Shaping a nanobody against a STAS/SEC14 domain-containing protein

The starting design is a 122-residue nanobody that sits against a largely helical site on a STAS/SEC14 domain-containing protein from Ignavibacteriota.

Target sequence: MKEKGMKNREKLDQLEKIKLIEALDLDEETSIRFFARRNDSKKEIQELEMKAEDIISELEKSFNSENKNQSENQKQLISEMLKTRESIELKRNQFISSIYDILTVEQIGRLIVFEKKFRDEIRQVLFDKKRH

Starting design: QVQLQESGGGLVQAGGSLRLSCAVSGSTLPLIVMDWYRQAPGKQRELVASLWANGDTDYADSVKGRFTITRDNAKNTVYLQMNSLKPEDTAVYYCHALYWIGDYFALFVDYWGQGTQVTVSS

Structure prediction before any mutation:
């Protein structure tokens, strides 16, 4: 009954959480503090990534417009995109800087490696077609 | 900006068939999975069927062999073919899409349709 309501997003998040606990050798107390801060950071970055996607969509619409006066709109969109990308990088860096009070230097290094490896691995699983 | 629009629900007699459609618009993101969920009155929302980007499908045990999820990429539409319908299948059916949105870690964003009613009379 419990798994009937579990969304696929939650399953992916739970998988990541389990693998992070293993990769970083987190104890229970450290896990609670780490994931609370990580979830806040992921939420902020997700909002900025959605904003970046909206900007891409608006740029794409501007190319299909019959209105010749799109240059100023496109300048604004490009400027906002650059600022949004900078904000995403800042938030990612701020998260890493913020967790030195929770994790050891080695654990932070393991986190950085984990995020690249997990991202690459799960992307392969999710998007590569199955073979027989 | 992503929008999901379900259609195809209705009233059908037990043993009958329906095909639900979910039209997807507005996305430039990589799609991870399209799902159908259902929620009967007073019950928790439950996952019914999933179609993953890699082609894998999953079904709830209660619908396995009766329901089939498919996608028409040209129409950007996902379908749920429901055969041998039972009164227990009566529910609001929701389309759900999960997209990959991040460059760094695995960040996801999900979108939901508003639902379509399926009623199966005995």
């Amino acid at each position: 009954m419990k798994e009937k309501g579990m969304k696929n997003r939650e399953k992916l998040d739970q998988l990541e959480k389990i693998k992070l606990i293993e990769a970083l050798d987190l104890d229970e107390e450290t896990s609670i503090r780490f994931f609370a801060r990580r979830n806040d950071s992921k939420k902020e970055i997700q909002e900025l990534e959605m904003k970046a996607e909206d900007i891409i969509s608006e740029l794409e619409k501007s190319f299909n417009s019959e209105n010749k006066n799109q240059s100023e709109n496109q300048k604004q969109l490009i400027s906002e995109m650059l600022k949004t990308r900078e904000s995403i990088e800042l938030k990612r860096n701020q998260f890493i800087s913020s967790i030195y009070d929770i994790l050891t230097v080695e654990q932070i290094g393991r986190l950085i490696v984990f995020e690249k490896k997990f991202r690459d691995e799960i992307r392969q699983v999710l998007f590569d077609k199955k073979r027989h | 900006q992503v929008q999901l629009q379900e259609s195809g629900g209705g009233l059908v007699q037990a043993g009958g068939s329906l095909r639900l459609s979910c039209a997807v618009s507005g996305s430039t993101l990589p799609l991870i999975v399209m799902d159908w969920y259902r929620q009967a009155p007073g019950k928790q929302r439950e996952l019914v069927a999933s179609l993953w980007a890699n082609g894998d499908t999953d079904y709830a045990d209660s619908v396995k062999g009766r329901f089939t999820i498919t996608r028409d990429n040209a129409k950007n539409t996902v379908y749920l073919q429901m055969n041998s319908l039972k009164p227990e299948d009566t529910a609001v059916y929701y389309c759900h899409a999960l997209y990959w949105i991040g460059d760094y870690f695995a960040l996801f964003v999900d979108y939901w349709g508003q639902g379509t009613q399926v009623t199966v009379s005995s």

Residues are numbered sequentially along each chain, not by an antibody scheme. The nanobody's CDR3 loop supplies much of the interface, reaching target residues from Arg9 to Leu126. CDR1 and CDR2 meet the target's Asn8 and its hydrophobic Leu12, Leu126 and Phe127.

All structures and binding outcomes here are computer predictions, not measurements. Each design makes substitutions in the nanobody and is compared with the reference, the best design so far.

Do D103H and Y104T, both in CDR3, weaken predicted binding?

Result: No, it looks unaffected. His103 keeps the backbone hydrogen bond that Asp103 makes to the target's Arg119 and adds a hydrogen bond to Glu49. The small Thr104 still rests against the target's Arg92 but loses the tyrosine's hydrogen bond and packing with Glu89. Gain and loss may cancel, or neither may matter much. The starting design remains the reference.

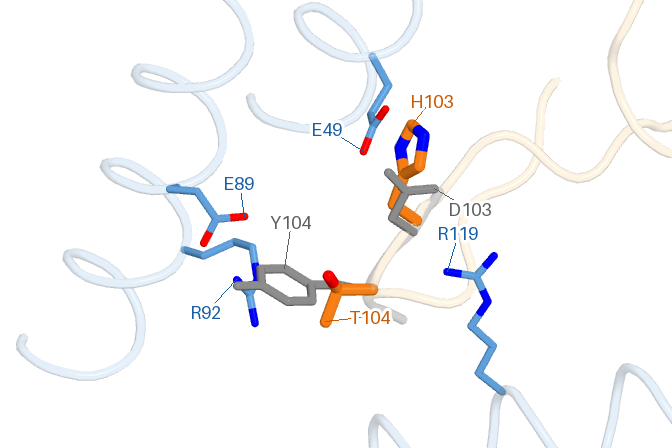
D103H and Y104T near target Glu49, Glu89, Arg92 and Arg119, with old side chains gray, new ones orange and target residues blue. Each close-up shows one of several predicted models, with close polar atoms joined by dashes; the discussion ignores those that don't recur across predictions.

What is the predicted binding outcome of W100L with I101P, in CDR3?

Result: A reduction. Trp100 spreads across the target's Arg119, Ile122, Arg123 and Leu126, whereas leucine reaches only the arginines. Pro101 keeps the target's Glu49 but lets go of Met50, and the nanobody's Phe108 loses its backbone hydrogen bond to Arg9. Lost hydrophobic contact or a loop constrained by proline could be responsible. Neither substitution is kept.

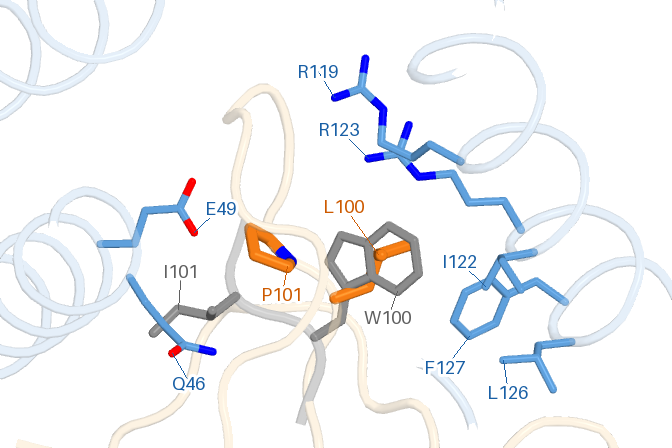
W100L and I101P with target Gln46, Glu49, Arg119, Ile122, Arg123, Leu126 and Phe127.

Could A106L, in CDR3, give the nanobody a tighter modelled hold on the target?

Result: Yes, a tighter hold is predicted. Ala106 touches the target's Phe118, while the longer leucine extends to Glu16, and nearby Phe108 of the nanobody gains packing against Arg9. Leucine probably fills space that a methyl group leaves open. This design becomes the reference.

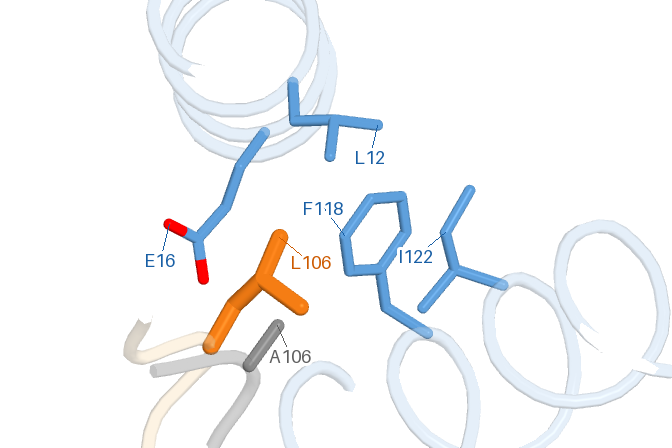
A106L with target Leu12, Glu16, Phe118 and Ile122.

Do D56G in CDR2 and D103E in CDR3 weaken predicted binding?

Result: No, it seems unchanged. Gly56 gives up the aspartate's salt bridge to the target's Lys130. Glu103 preserves the hydrogen bond to the target's Arg119, which uses the backbone and so need not depend on the side chain. Contacts also appear between nanobody Arg45 and target Lys4, and between nanobody Leu106 and target Leu12. The salt bridge is either dispensable or compensated for. The reference stays.

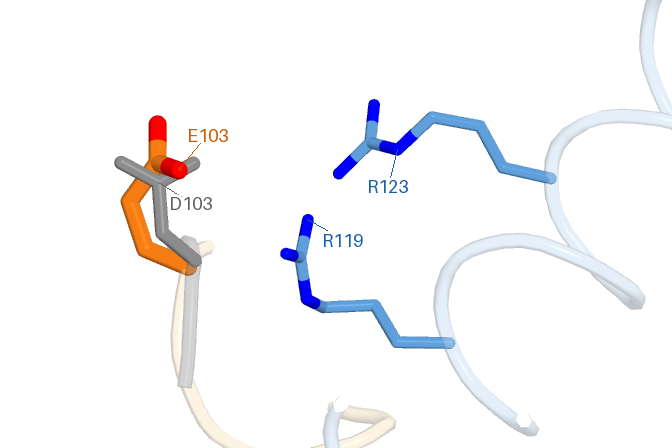
D103E with target Arg119 and Arg123.

What does the model give as the binding outcome of D110G, in CDR3?

Result: A reduction. Asp110 forms a salt bridge with the target's Arg9 and lies against Met6, but glycine holds no lasting contact. This isolated change suggests that the charge pair matters, although glycine may also make the loop floppier. Asp110 is retained.

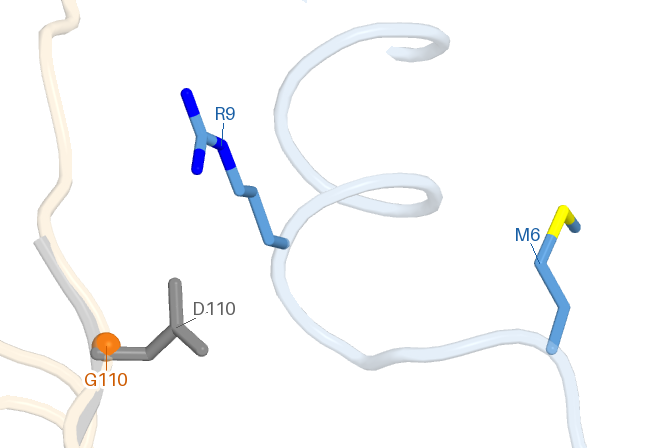
D110G with target Met6 and Arg9.

Could A53P, in CDR2, tighten the predicted hold?

Result: No, the modelled hold is looser. Proline touches the target's Phe127 just as alanine does. However, the nanobody's Asn54 loses its hydrogen bond to the backbone of Val125, and its Trp100 loses Leu126 and Phe127, even as Leu106 gains contacts elsewhere. The rigid ring probably disturbs how the loops settle on this patch. Ala53 stays.

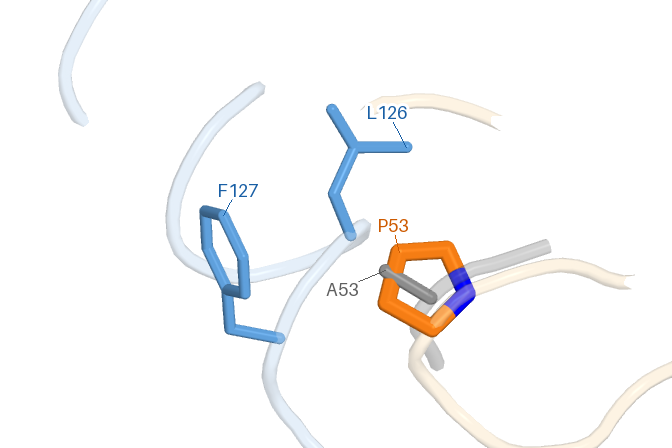
A53P with target Leu126 and Phe127.

Do Y104R and F105M, in CDR3, weaken predicted binding?

Result: No, they are predicted to strengthen it. Tyr104 in this reference only leans on the target's Arg92. Arg104 does so too, despite the like charge, and adds a salt bridge to Glu89. Flexible Met105 keeps the phenylalanine's contacts with the target's Lys42 and Ile45 but drops Arg38 and Glu115. In CDR1, Thr28 loses a hydrogen bond to the target's Glu53. The gain cannot be assigned to either substitution alone, and both join Leu106 in the new reference.

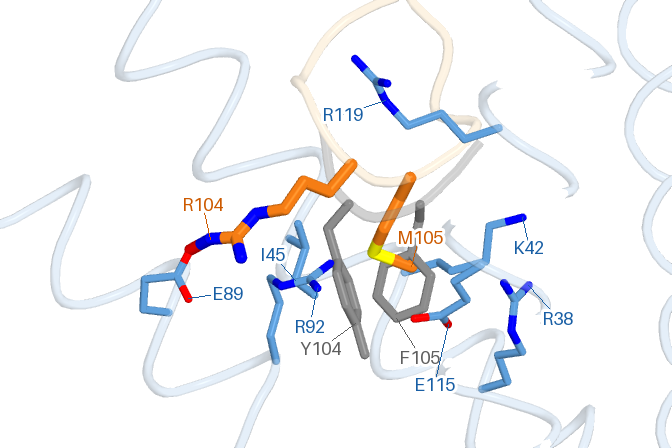
Y104R and F105M with target Arg38, Lys42, Ile45, Glu89, Arg92, Glu115 and Arg119.

What is the expected binding outcome of R104N, at the same CDR3 site?

Result: No meaningful shift. Neutral asparagine still lies against the target's Arg92, but both the salt bridge to Glu89 and the like-charge encounter disappear. Attraction and repulsion may roughly balance for arginine here, so its salt bridge is a doubtful explanation for the previous gain. The reference keeps Arg104.

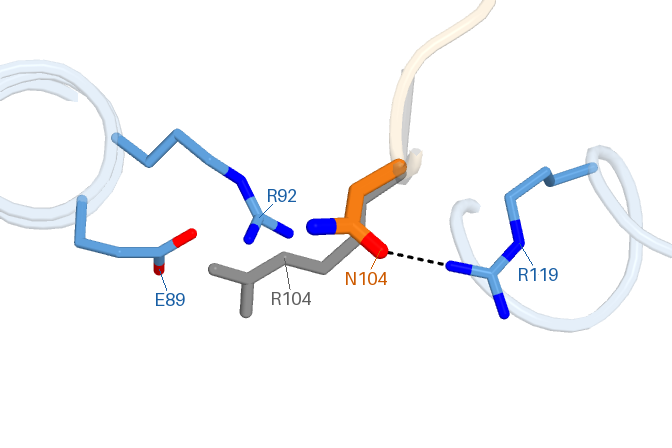
R104N with target Glu89, Arg92 and Arg119.

Could G102N with F108W, both in CDR3, give a tighter computed hold?

Result: No, a far looser one is predicted. Gly102 only grazes the target's Glu49, whereas asparagine packs against it and forms a hydrogen bond. Trp108 keeps the target's Leu12 and hydrogen-bonds to Asp13 and, through the backbone, to Arg9. It loses the phenylalanine's packing on Arg9 and backbone bond to Gln46. Nanobody Trp52 also leaves target Leu12, and nanobody Ile101 leaves target Glu53. The added bulk, or the loss of glycine's flexibility, may spoil the loop's fit despite the new bonds. Both are discarded.

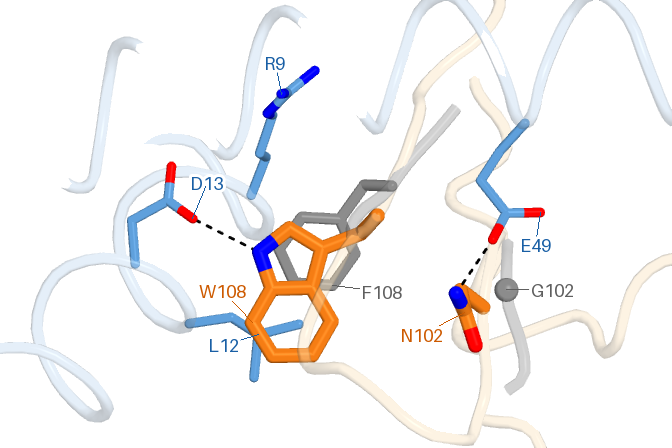
G102N and F108W with target Arg9, Leu12, Asp13 and Glu49.

Does W100M, in CDR3, weaken predicted binding?

Result: No, it looks much the same. Methionine keeps the target's Arg119 and Arg123 but loses Ile122, Leu126 and Phe127. Some other loop contacts go too, while the nanobody's framework residues Arg45 and Glu46 pick up the target's Lys4, perhaps compensating. Leu100 keeps the same two arginines, so the earlier reduction may owe more to Pro101, though that is not isolated. Trp100 remains in the reference.

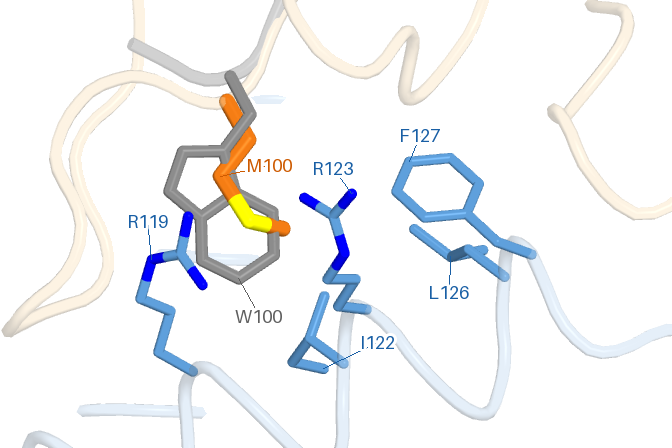
W100M with target Arg119, Ile122, Arg123, Leu126 and Phe127.

What is the modelled binding outcome of I32F, in CDR1?

Result: A reduction. Ile32 nestles against the target's Leu12 and Leu126. Phenylalanine keeps both and adds Phe127, and the nanobody's Leu106 gains backbone hydrogen bonds. These contacts do not explain the decline, though a rigid aromatic ring may fit less comfortably than a compact branched chain. Ile32 stays.

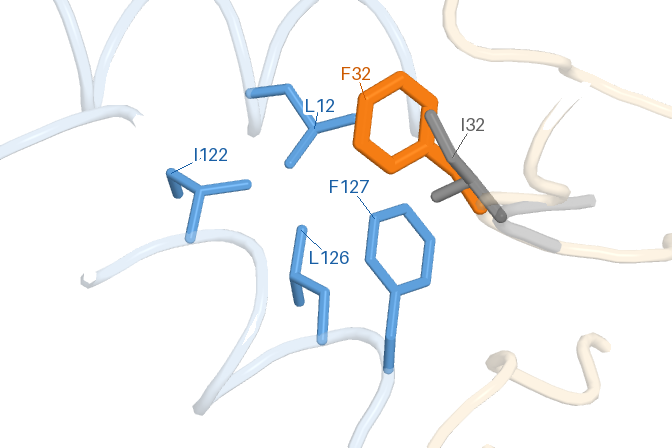
I32F with target Leu12, Ile122, Leu126 and Phe127.

Could S50A, in CDR2, tighten the predicted hold?

Result: No, it is expected to loosen. The hydroxyl of Ser50 hydrogen-bonds to the target's Asn8, and alanine, which lacks that group, hardly reaches it. Nanobody Thr28 regains its bond to target Glu53, apparently without making up the loss. The amide of Asn8 seems to need its polar partner, and Ser50 is retained.

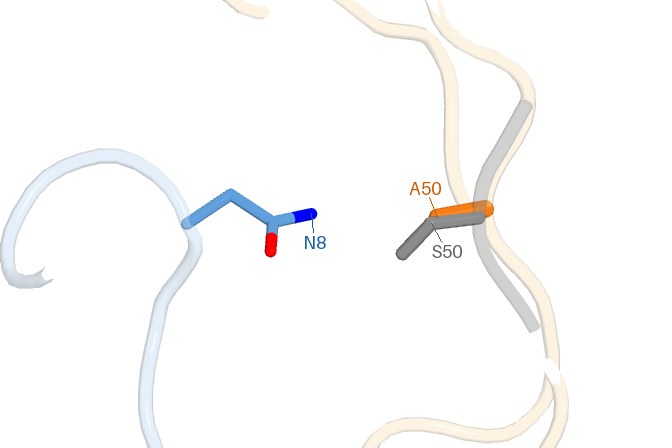
S50A with target Asn8.

Do I101K and L106K, in CDR3, weaken predicted binding?

Result: Yes, and by a large margin. The nanobody adopts a different pose. Ile101 lies across the target's Glu49, Met50 and Glu53, but Lys101 finds no stable partner. Leu106 sits against the target's Glu16 and Phe118, whereas Lys106 merely brushes Glu121. Neighboring glutamates might seem to invite lysine, yet one or both sites probably depend on nonpolar packing. The reference is unchanged.

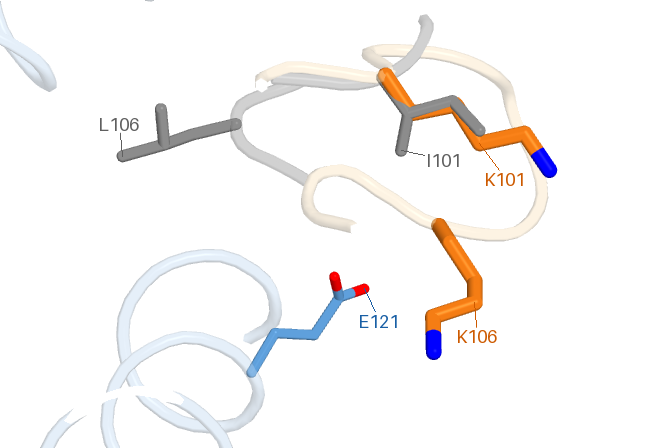
I101K and L106K with target Glu121, with the old nanobody laid onto the new pose.

What is the predicted binding outcome of D56Y, in CDR2?

Result: No meaningful shift. In this reference Asp56 has no persistent contact with the target, and tyrosine makes none either. Together with the Gly56 design, this suggests a peripheral position whose bridge to the target's Lys130 comes and goes. Asp56 stays.

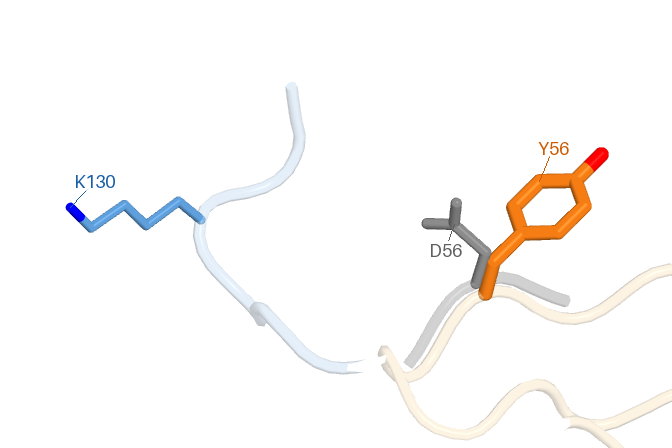
D56Y with target Lys130.

Could R104K, in CDR3, give a tighter modelled hold?

Result: Yes, the prediction is a tighter hold. Lysine, like arginine, forms a salt bridge with the target's Glu89 and lies against the positively charged Arg92. The contacts therefore do not explain the gain, although lysine's smaller tip may sit more easily beside Arg92. This design becomes the reference.

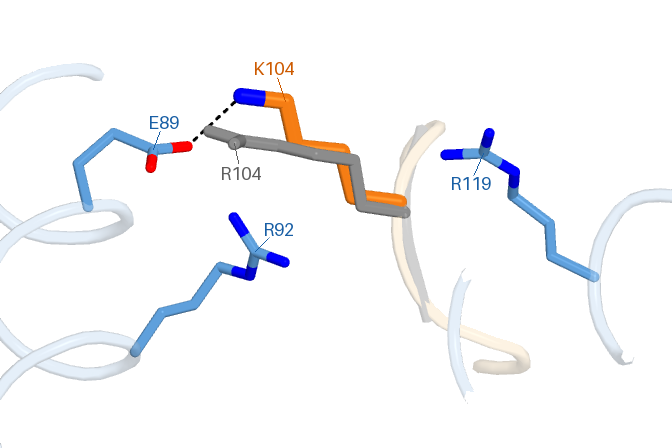
R104K with target Glu89, Arg92 and Arg119.

That last design is the best overall, carrying Y104K, F105M and A106L. It is predicted to bind far better than the start, and its interface is modelled with confidence.

Final design: QVQLQESGGGLVQAGGSLRLSCAVSGSTLPLIVMDWYRQAPGKQRELVASLWANGDTDYADSVKGRFTITRDNAKNTVYLQMNSLKPEDTAVYYCHALYWIGDKMLLFVDYWGQGTQVTVSS

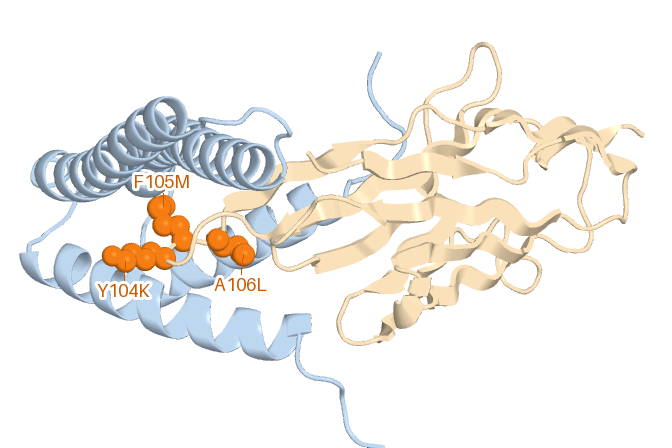
The whole final complex, with the target pale blue, the nanobody pale orange and side chains that differ from the start as orange spheres.

Against this target, the predictions favor a CDR3 with leucine at 106 near the target's Phe118 and lysine at 104 beside Glu89 and Arg92, although positive charge alone does not account for lysine's advantage. Met105 accompanies them against the target's Lys42 and Ile45, with its own contribution untested. The predictions also favor two polar anchors: nanobody Asp110 for target Arg9, and nanobody Ser50 for target Asn8. Compact nonpolar Ile32 and Ala53 suit the target's Leu126 and Phe127 patch. Nanobody positions 56 and 103 appear tolerant, and 100 accepts methionine as well as tryptophan.

The predictions argue against phenylalanine at 32, proline at 53 and stripping either polar anchor. On the evidence of paired substitutions only, they also favor keeping Ile101, Gly102 and Phe108, and avoiding lysines at 101 and 106. Throughout, fit appears to matter more than simply adding contacts.